The target is an Hpt domain-containing protein from Alphaproteobacteria.

Target sequence: MIHWQRVTELRGEVGAENFDDVVELFIEEVQEVLARLHDSPALGTLEQDLHFLKGGALSLGFNGFGDLCQAGERQSAAGQAAAVDIDAIIRAFETSRDAFQAGLADRL

Starting nanobody, numbered sequentially along the chain: EVQLVESGGGLVQPGRSLTLSCAASGFFDIFLLMGWYRQAPGKQRELVAAIWGGRTAYADSVKGRFTISRDNAKNSIYLQMNSLRPEDTALYYCAALDASSYRFYWGQGTQVTVSS

The two are predicted to dock like this:
């Protein structure tokens, strides 16, 4: 679900004092993109949106969410964008976000 | 390999403006996060401004004075710095997080000095 070694690596790369701001930017951007995909789906840009979400997810160690984004990206690239389960991707993000926030206190 | 090259630093008087530029080159996918950090002598590097997708963040000390912008066609970001103060004196670094390598890349920095 969360790759905590990667989270620690990112924290070191951006600096501990800046980490919370970087995480907040990521979470807010993902929420905005997912809300747009849910409310106003544009199948023509779905592959690009999922590539962007996948990159952010894997960069922050959100591996469970990132894997679903990658699967959806591959479906979109294969001409199957309409089959991508956006609600499942949203649920995976929400689960990952909650696990990250709960685990972060234990890792500080 | 990604290279980030900053420009636009210099010596200016308090109250004046500068625009910093950062151009990216090399092999990369897309940048998820691009931003500006600064480090004053004897201090830790701090985030000044960052952009991730359509969202921006600013350090409290620069809100209302600095504006980050991005030109994806040129693989560049800019920092418009207005109403400069002596405490803005620092080495300013460009940083970018690449989507496929998951690595942060840093420029060499450009010096901004604000003094009368």
């Amino acid at each position: 679900m969360i790759h905590w070694q990667r989270v620690t690596e990112l924290r070191g790369e951006v600096g501990a004092e800046n980490f919370d701001d970087v995480v907040e930017l990521f979470i807010e951007e993902v929420q905005e993109v997912l809300a747009r995909l849910h409310d106003s789906p544009a199948l023509g840009t779905l592959e690009q949106d999922l590539h962007f979400l996948k990159g952010g997810a894997l960069s922050l160690g959100f591996n469970g969410f990132g894997d679903l984004c990658q699967a959806g990206e591959r479906q979109s690239a294969a001409g199957q964008a309409a089959a991508v389960d956006i609600d499942a991707i949203i649920r995976a993000f929400e689960t990952s976000r909650d696990a990250f926030q709960a685990g972060l206190a234990d890792r500080l | 390999e990604v290279q980030l090259v900053e420009s636009g630093g210099g010596l200016v008087q308090p109250g004046r403006s500068l625009t910093l530029s950062c151009a990216a080159s090399g092999f990369f996918d897309i940048f998820l996060l691009m931003g500006w950090y600064r480090q004053a002598p004897g201090k830790q590097r701090e985030l000044v401004a960052a952009i991730w997708g359509g969202r921006t963040a600013y350090a409290d000390s620069v809100k209302g004075r600095f504006t980050i912008s991005r030109d994806n066609a040129k693989n560049s970001i800019y920092l418009q710095m207005n109403s400069l103060r002596p405490e803005d004196t620092a080495l300013y670094y460009c940083a970018a997080l690449d989507a496929s390598s998951y690595r942060f890349y840093w420029g060499q920095g450009t010096q901004v000095t604000v003094s009368s």

All structures and effects on binding described here are computed rather than measured, and may be mistaken.

## Candidate 1: Trp52Ile

Trp52Ile, in the binder's CDR2, is predicted to be neutral relative to the starting design, which serves as the first baseline. The tryptophan lies against target Leu25, Phe26, Glu29, Phe52 and Gly56. Isoleucine keeps the contacts with Leu25, Phe26 and Glu29 but falls short of the others, suggesting that a smaller hydrophobic side chain can cover the essential part of this patch. With no gain, the baseline keeps Trp52.

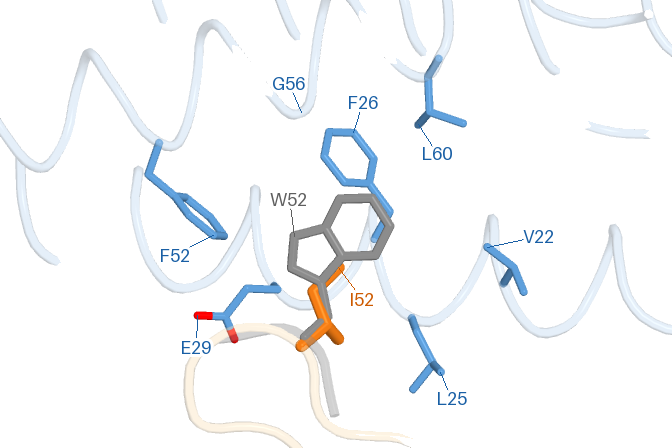
Trp52Ile, with the old side chain in gray, the new one in orange, and target residues including Leu25, Phe26 and Phe52 in blue. Here and below, any dashes link polar atoms that lie close in one sampled model; the text counts only contacts that most of the models share.

## Candidate 2: Asp29Arg

The CDR1 substitution Asp29Arg is expected to hurt. Binder Asp29 rests against target His51 and forms a hydrogen bond with it, whereas the arginine variant cannot be placed reliably on the target. A short carboxylate can accept a hydrogen bond from histidine, and a long, positive side chain is probably a poor replacement.

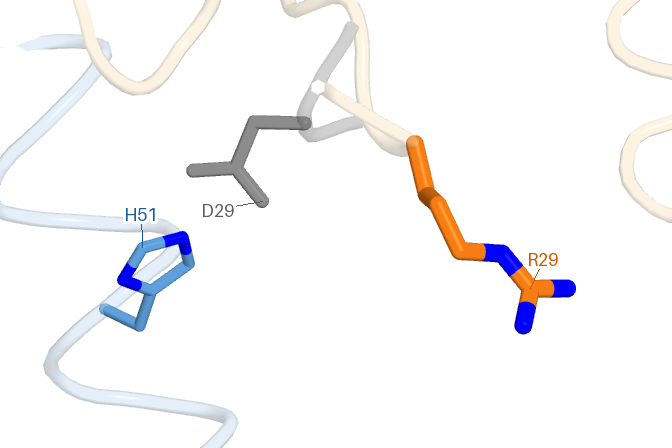
Asp29Arg beside target His51.

## Candidate 3: Trp52Lys

Trp52Lys underperforms in silico. Lysine still touches target Leu25, Phe26 and Glu29 and adds a salt bridge to Glu29, but loses target Phe52 and Gly56. Elsewhere, binder Tyr37 and Leu97 pick up target Val14 and Phe26, respectively, while binder Arg55 loses its packing against Glu29. The gains apparently fail to repay the cost of placing a charge on a largely hydrophobic patch.

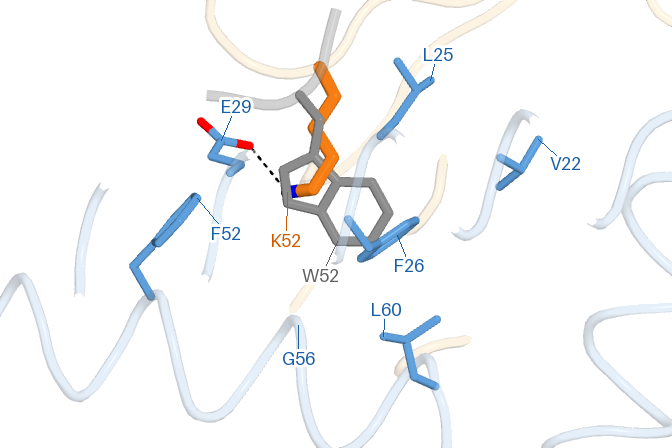
Trp52Lys among target Leu25, Phe26, Glu29 and Phe52.

## Candidate 4: Tyr102Trp

In CDR3, Tyr102Trp is predicted to be strongly deleterious. The tyrosine sits against target Leu58, and with tryptophan no dependable binding orientation emerges. Both residues are aromatic, but the broader, rigid indole may not fit here.

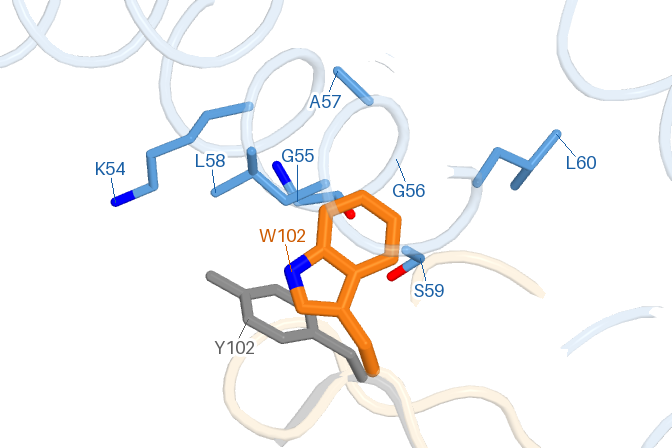
Tyr102Trp laid onto the earlier design's pose, near target Gly55, Leu58 and Ser59.

## Candidate 5: Asp29Gln/Gly53Leu/Leu97Ile

The combination Asp29Gln/Gly53Leu/Leu97Ile is expected to hurt badly. In the baseline, Asp29 bonds to target His51, Gly53 in CDR2 grazes target Glu29 and Phe52, and Leu97 in CDR3 just reaches target Ser59. The variant yields no trustworthy complex, so this candidate alone cannot separate the effects of lost charge, added bulk and altered branching.

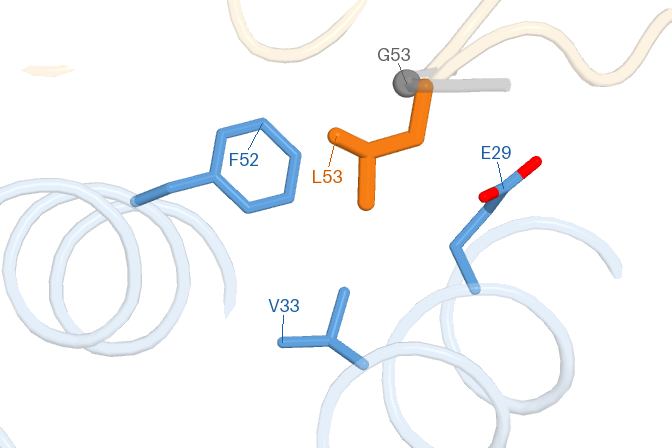
Gly53Leu with target Glu29, Val33 and Phe52.

## Candidate 6: Asp29Lys/Ile30Val/Gly54Asp

Asp29Lys/Ile30Val/Gly54Asp underperforms the baseline in silico. Lysine at binder position 29 gives up the interaction with target His51, and position 30 makes no lasting contact before or after. In CDR2, Gly54 hydrogen-bonds through its backbone to target Glu29, while the aspartate replacing it brings a negative charge close to target Glu32. Both repulsion and the lost histidine contact are plausible causes.

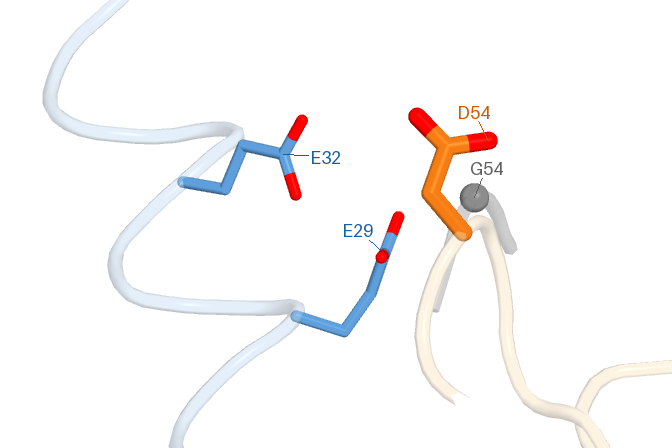
Gly54Asp near target Glu29 and Glu32.

## Candidate 7: Gly53Leu

On its own, Gly53Leu is predicted to be highly deleterious. Glycine only brushes target Glu29 and Phe52, yet leucine leaves the binder without a reliable placement. The loop may have no room for a side chain here, or may need backbone angles that favor glycine. This substitution could by itself account for candidate 5, although that does not show its companions to be harmless.

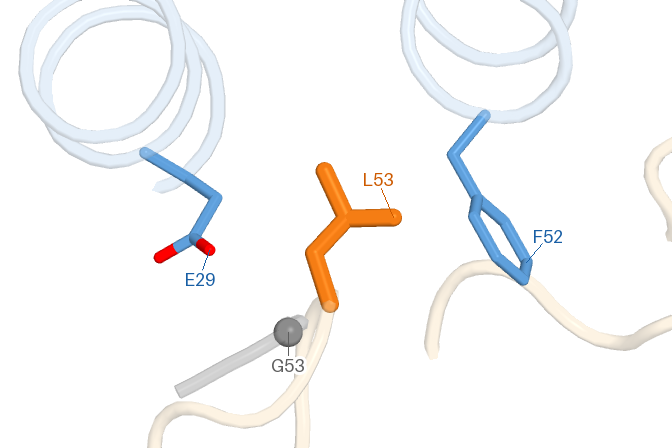
Gly53Leu beside target Glu29 and Phe52.

## Candidate 8: Asp98Ser

Asp98Ser, in CDR3, is expected to hurt. The aspartate has no persistent contact with the target, and serine gains only a glancing one with target Ser59. Meanwhile, binder Asp29 loses its hydrogen bond to target His51. Asp98 may therefore act indirectly, helping to hold the binding loops in position.

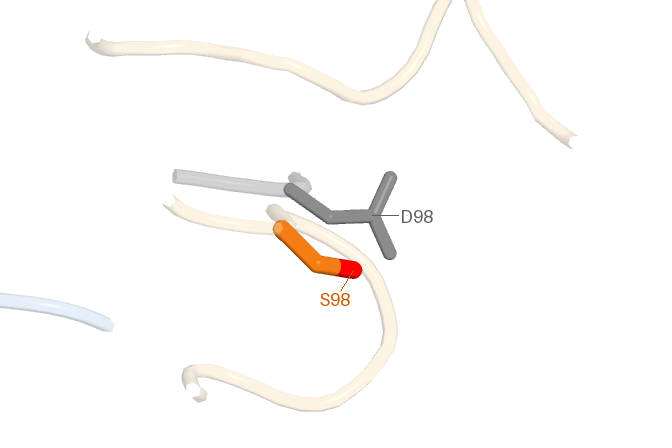
Asp98Ser, with no target residue close enough to be drawn.

## Candidate 9: Arg55Ser

The CDR2 substitution Arg55Ser outperforms the baseline in silico. Arginine lies along target Glu28 and Glu29 and forms salt bridges with Glu28 and Glu32. Serine gives up those bridges but keeps the packing, and hydrogen-bonds to Glu29 through both backbone and side chain. Such compact bonds may be worth more here than the ion pairs of a flexible arginine. Ser55 is carried forward in the new baseline.

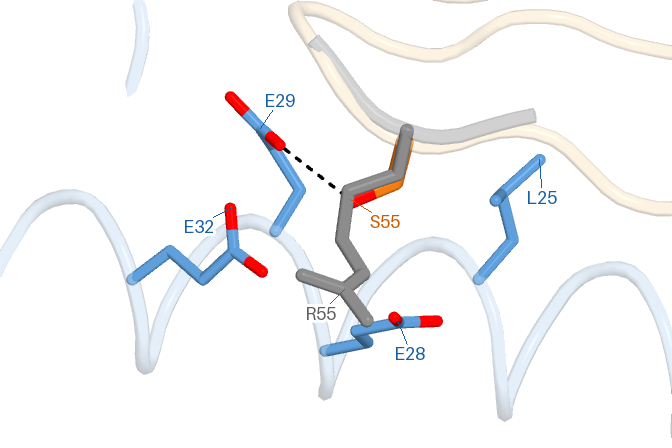
Arg55Ser with target Leu25, Glu28, Glu29 and Glu32.

## Candidate 10: Trp52Lys

Repeated with Ser55 present, Trp52Lys is predicted to be severely deleterious. Tryptophan in this baseline covers target Leu25, Phe26, Glu29, Phe52, Gly56 and Leu60, whereas the lysine variant has no well-defined position on the target. Results in both backgrounds thus suggest that the patch prefers a nonpolar partner.

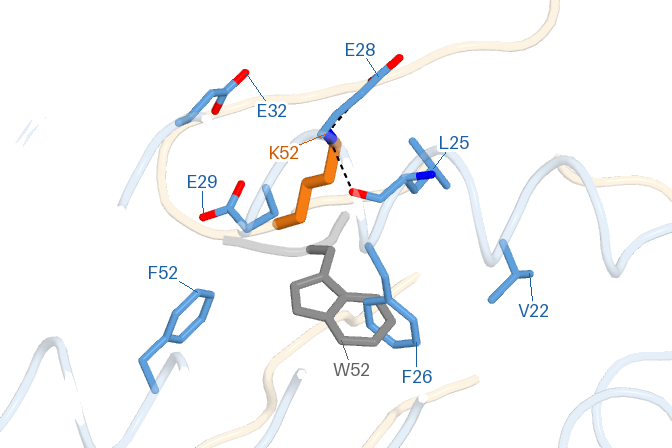
Trp52Lys near target Leu25, Phe26, Glu29 and Phe52.

## Candidate 11: Ala57Lys

Ala57Lys, also in CDR2, is expected to help. Alanine touches only target Leu25. Lysine keeps that contact, extends to target Asp21 and Glu24, and forms a salt bridge with Glu24; binder Phe104 also gains contact with target Glu13. Lysine seems well matched to this helix, offering methylene groups to the leucine and a positive tip to the acids. This candidate becomes the baseline.

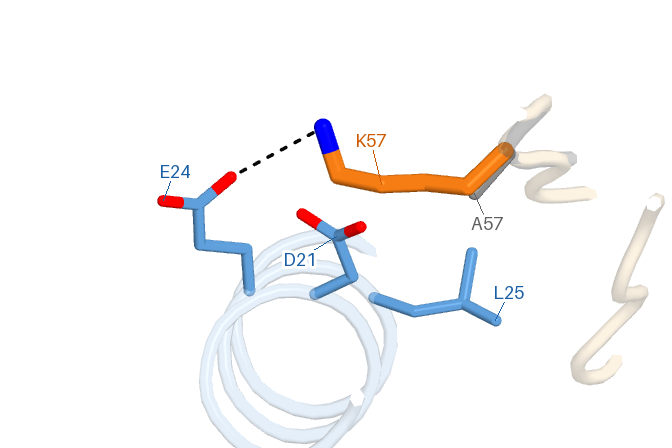
Ala57Lys with target Asp21, Glu24 and Leu25.

## Candidate 12: Phe28Thr/Thr56Ile/Tyr102Arg

Together, Phe28Thr/Thr56Ile/Tyr102Arg are predicted to be beneficial. Before and after, binder position 28 in CDR1 has no stable target contact, and position 56 in CDR2 only skims target Leu25. Arg102 preserves the tyrosine's backbone hydrogen bond to target Arg6 and its packing against Leu58 and Ser59, though not Gly55.

The framework contacts also shift. Binder Tyr37 trades a hydrogen bond to the backbone of target Val14 for packing against target Asn18, which binder Leu47 relinquishes. Binder Gln44 meets target Glu17, and the backbone of binder Arg45 bonds to Asn18. The gain may reflect this resettling, but no single substitution can be credited. All three enter the baseline.

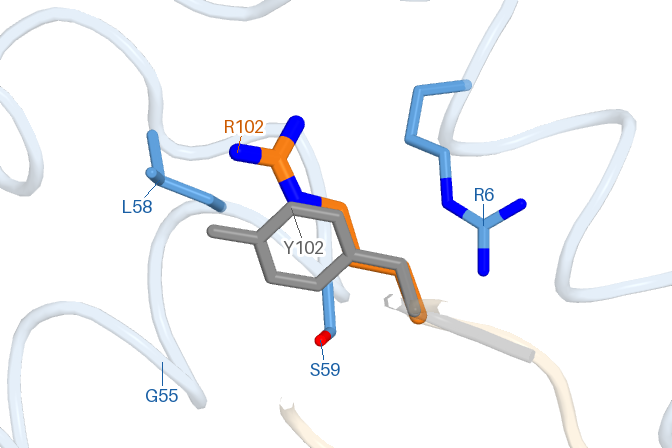
Tyr102Arg with target Arg6, Gly55, Leu58 and Ser59.

## Candidate 13: Leu33Ile

Leu33Ile, in CDR1, underperforms in silico. Leucine contacts target Val22, and isoleucine contacts both Val22 and Leu25, so the contacts do not explain the result. One possibility is that branching next to the backbone suits this position poorly.

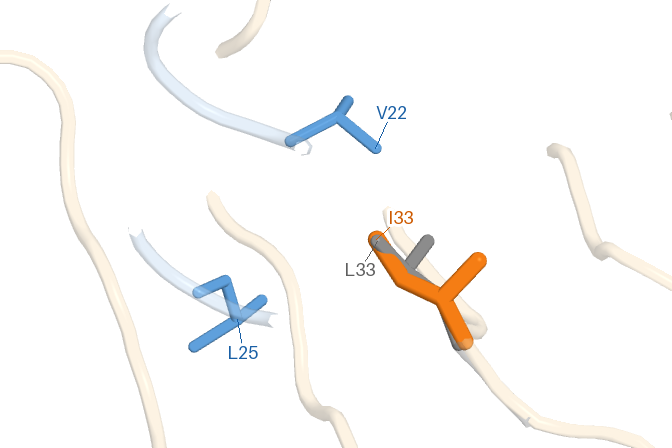
Leu33Ile beside target Val22 and Leu25.

## Candidate 14: Ile30Phe/Ser55Arg/Lys57Arg

The predicted effect of Ile30Phe/Ser55Arg/Lys57Arg is neutral. Phenylalanine adds target His51 to the contact that Ile30 makes with target Phe52. Arg55 exchanges serine's hydrogen bonds to target Glu29 for a salt bridge to Glu32. Arg57 keeps the bridges that lysine now makes to target Asp21 and Glu24, and also touches Leu25. Since serine was preferred at position 55 earlier, gains and losses may be cancelling. The baseline is unchanged.

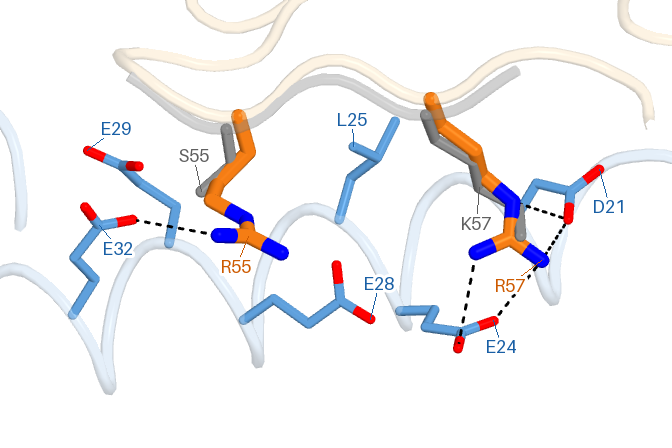
Ser55Arg and Lys57Arg with target Asp21, Glu24, Leu25, Glu28, Glu29 and Glu32.

## Candidate 15: Leu32Lys/Ile51Leu/Arg102Ser

Leu32Lys/Ile51Leu/Arg102Ser is expected to hurt greatly. Leu32 in CDR1 covers target Phe52, Gly55 and Gly56, and lysine holds none of these contacts. Ser102 retains the backbone bond to target Arg6 but loses Leu58 and Ser59, while binder position 51 remains marginal to target Leu25.

Elsewhere, binder Phe31 and Leu47 gain packing against target Phe52 and Asn18, respectively, and binder Leu33 moves from target Val22 to Leu25. Binder Ser55 loses its contact with target Glu28, and Phe104 its backbone bond to target Glu13. Lost packing at binder positions 32 and 102 is a likely cause, though their shares cannot be separated.

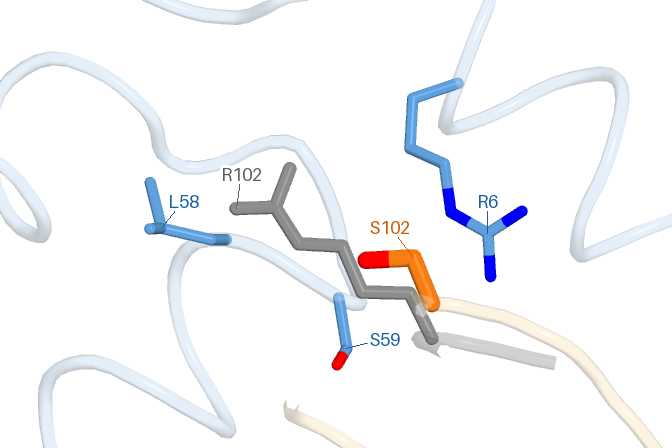
Arg102Ser with target Arg6, Leu58 and Ser59.

## Candidate 16: Ile56Trp

Ile56Trp performs about as well as the baseline in silico. Isoleucine grazes target Leu25, and the much larger tryptophan adds only a light touch on target Glu28. This position appears to lie at the rim of the interface, where bulk is tolerated but unrewarded. Ile56 stays.

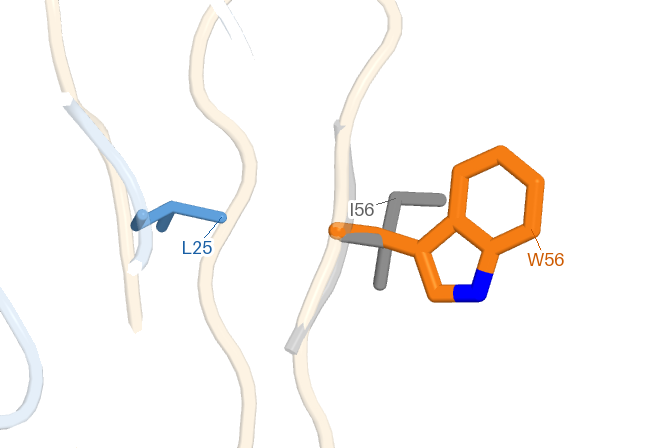
Ile56Trp near target Leu25.

## Candidate 17: Leu33Val

Leu33Val is predicted to be deleterious. The shorter valine loses target Val22 and scarcely reaches Leu25, and binder Gln44 loses target Glu17. Valine and isoleucine both branch at the beta carbon and both underperform here, which points to a preference for leucine's shape beyond hydrophobicity alone.

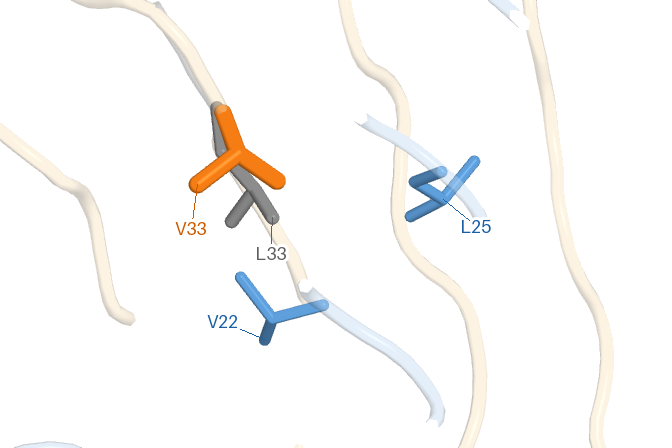
Leu33Val beside target Val22 and Leu25.

## The final design

The best design is candidate 12, which carries Phe28Thr/Arg55Ser/Thr56Ile/Ala57Lys/Tyr102Arg. It far outperforms the starting nanobody in silico, and its interface is predicted with confidence.

Final sequence: EVQLVESGGGLVQPGRSLTLSCAASGFTDIFLLMGWYRQAPGKQRELVAAIWGGSIKYADSVKGRFTISRDNAKNSIYLQMNSLRPEDTALYYCAALDASSRRFYWGQGTQVTVSS

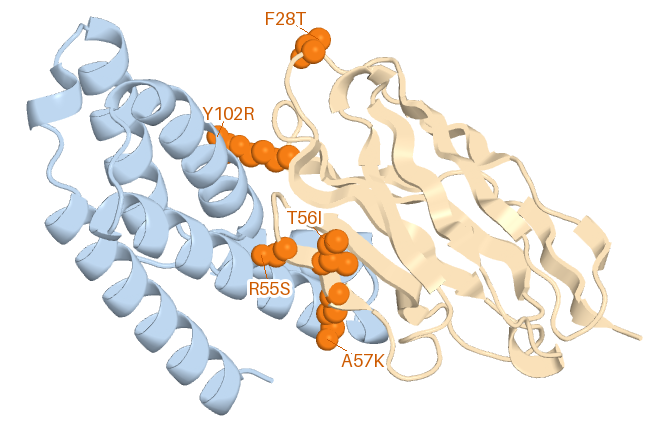
The final complex, with the target in pale blue, the binder in pale orange, and side chains that differ from the start as orange spheres.

## What this target wants from a binder

The predictions favor a hydrophobic center bordered by polar contacts. Binder Trp52 covers the patch around target Leu25, Phe26 and Phe52, with isoleucine an acceptable alternative. Binder Ile30 and Leu32 also meet target Phe52, and Leu33 rests against target Val22. Along the acidic helix, the favored arrangement has binder Gly54 and a small, polar Ser55 hydrogen-bonding to target Glu29, and a long, positive side chain at position 57 pairing with target Asp21 and Glu24.

Around this center, the models favor binder Asp29 against target His51, and arginine or tyrosine at position 102 to reach target Leu58 and Ser59. Binder Phe104 and Trp106 engage target Glu13 and Val14, and framework positions 37, 44, 45 and 47 gather around target Glu17 and Asn18, although none of these was varied.

The predictions argue against lysine at binder position 52, a positive charge at 29, bulk at 53, beta branching at 33, tryptophan at 102 and serine in place of Asp98. Aspartate at 54 and lysine at 32 are also suspect, though each appears only in combination. Acidic as the target surface is, positive charge is expected to help only where it does not displace better packing or hydrogen bonds.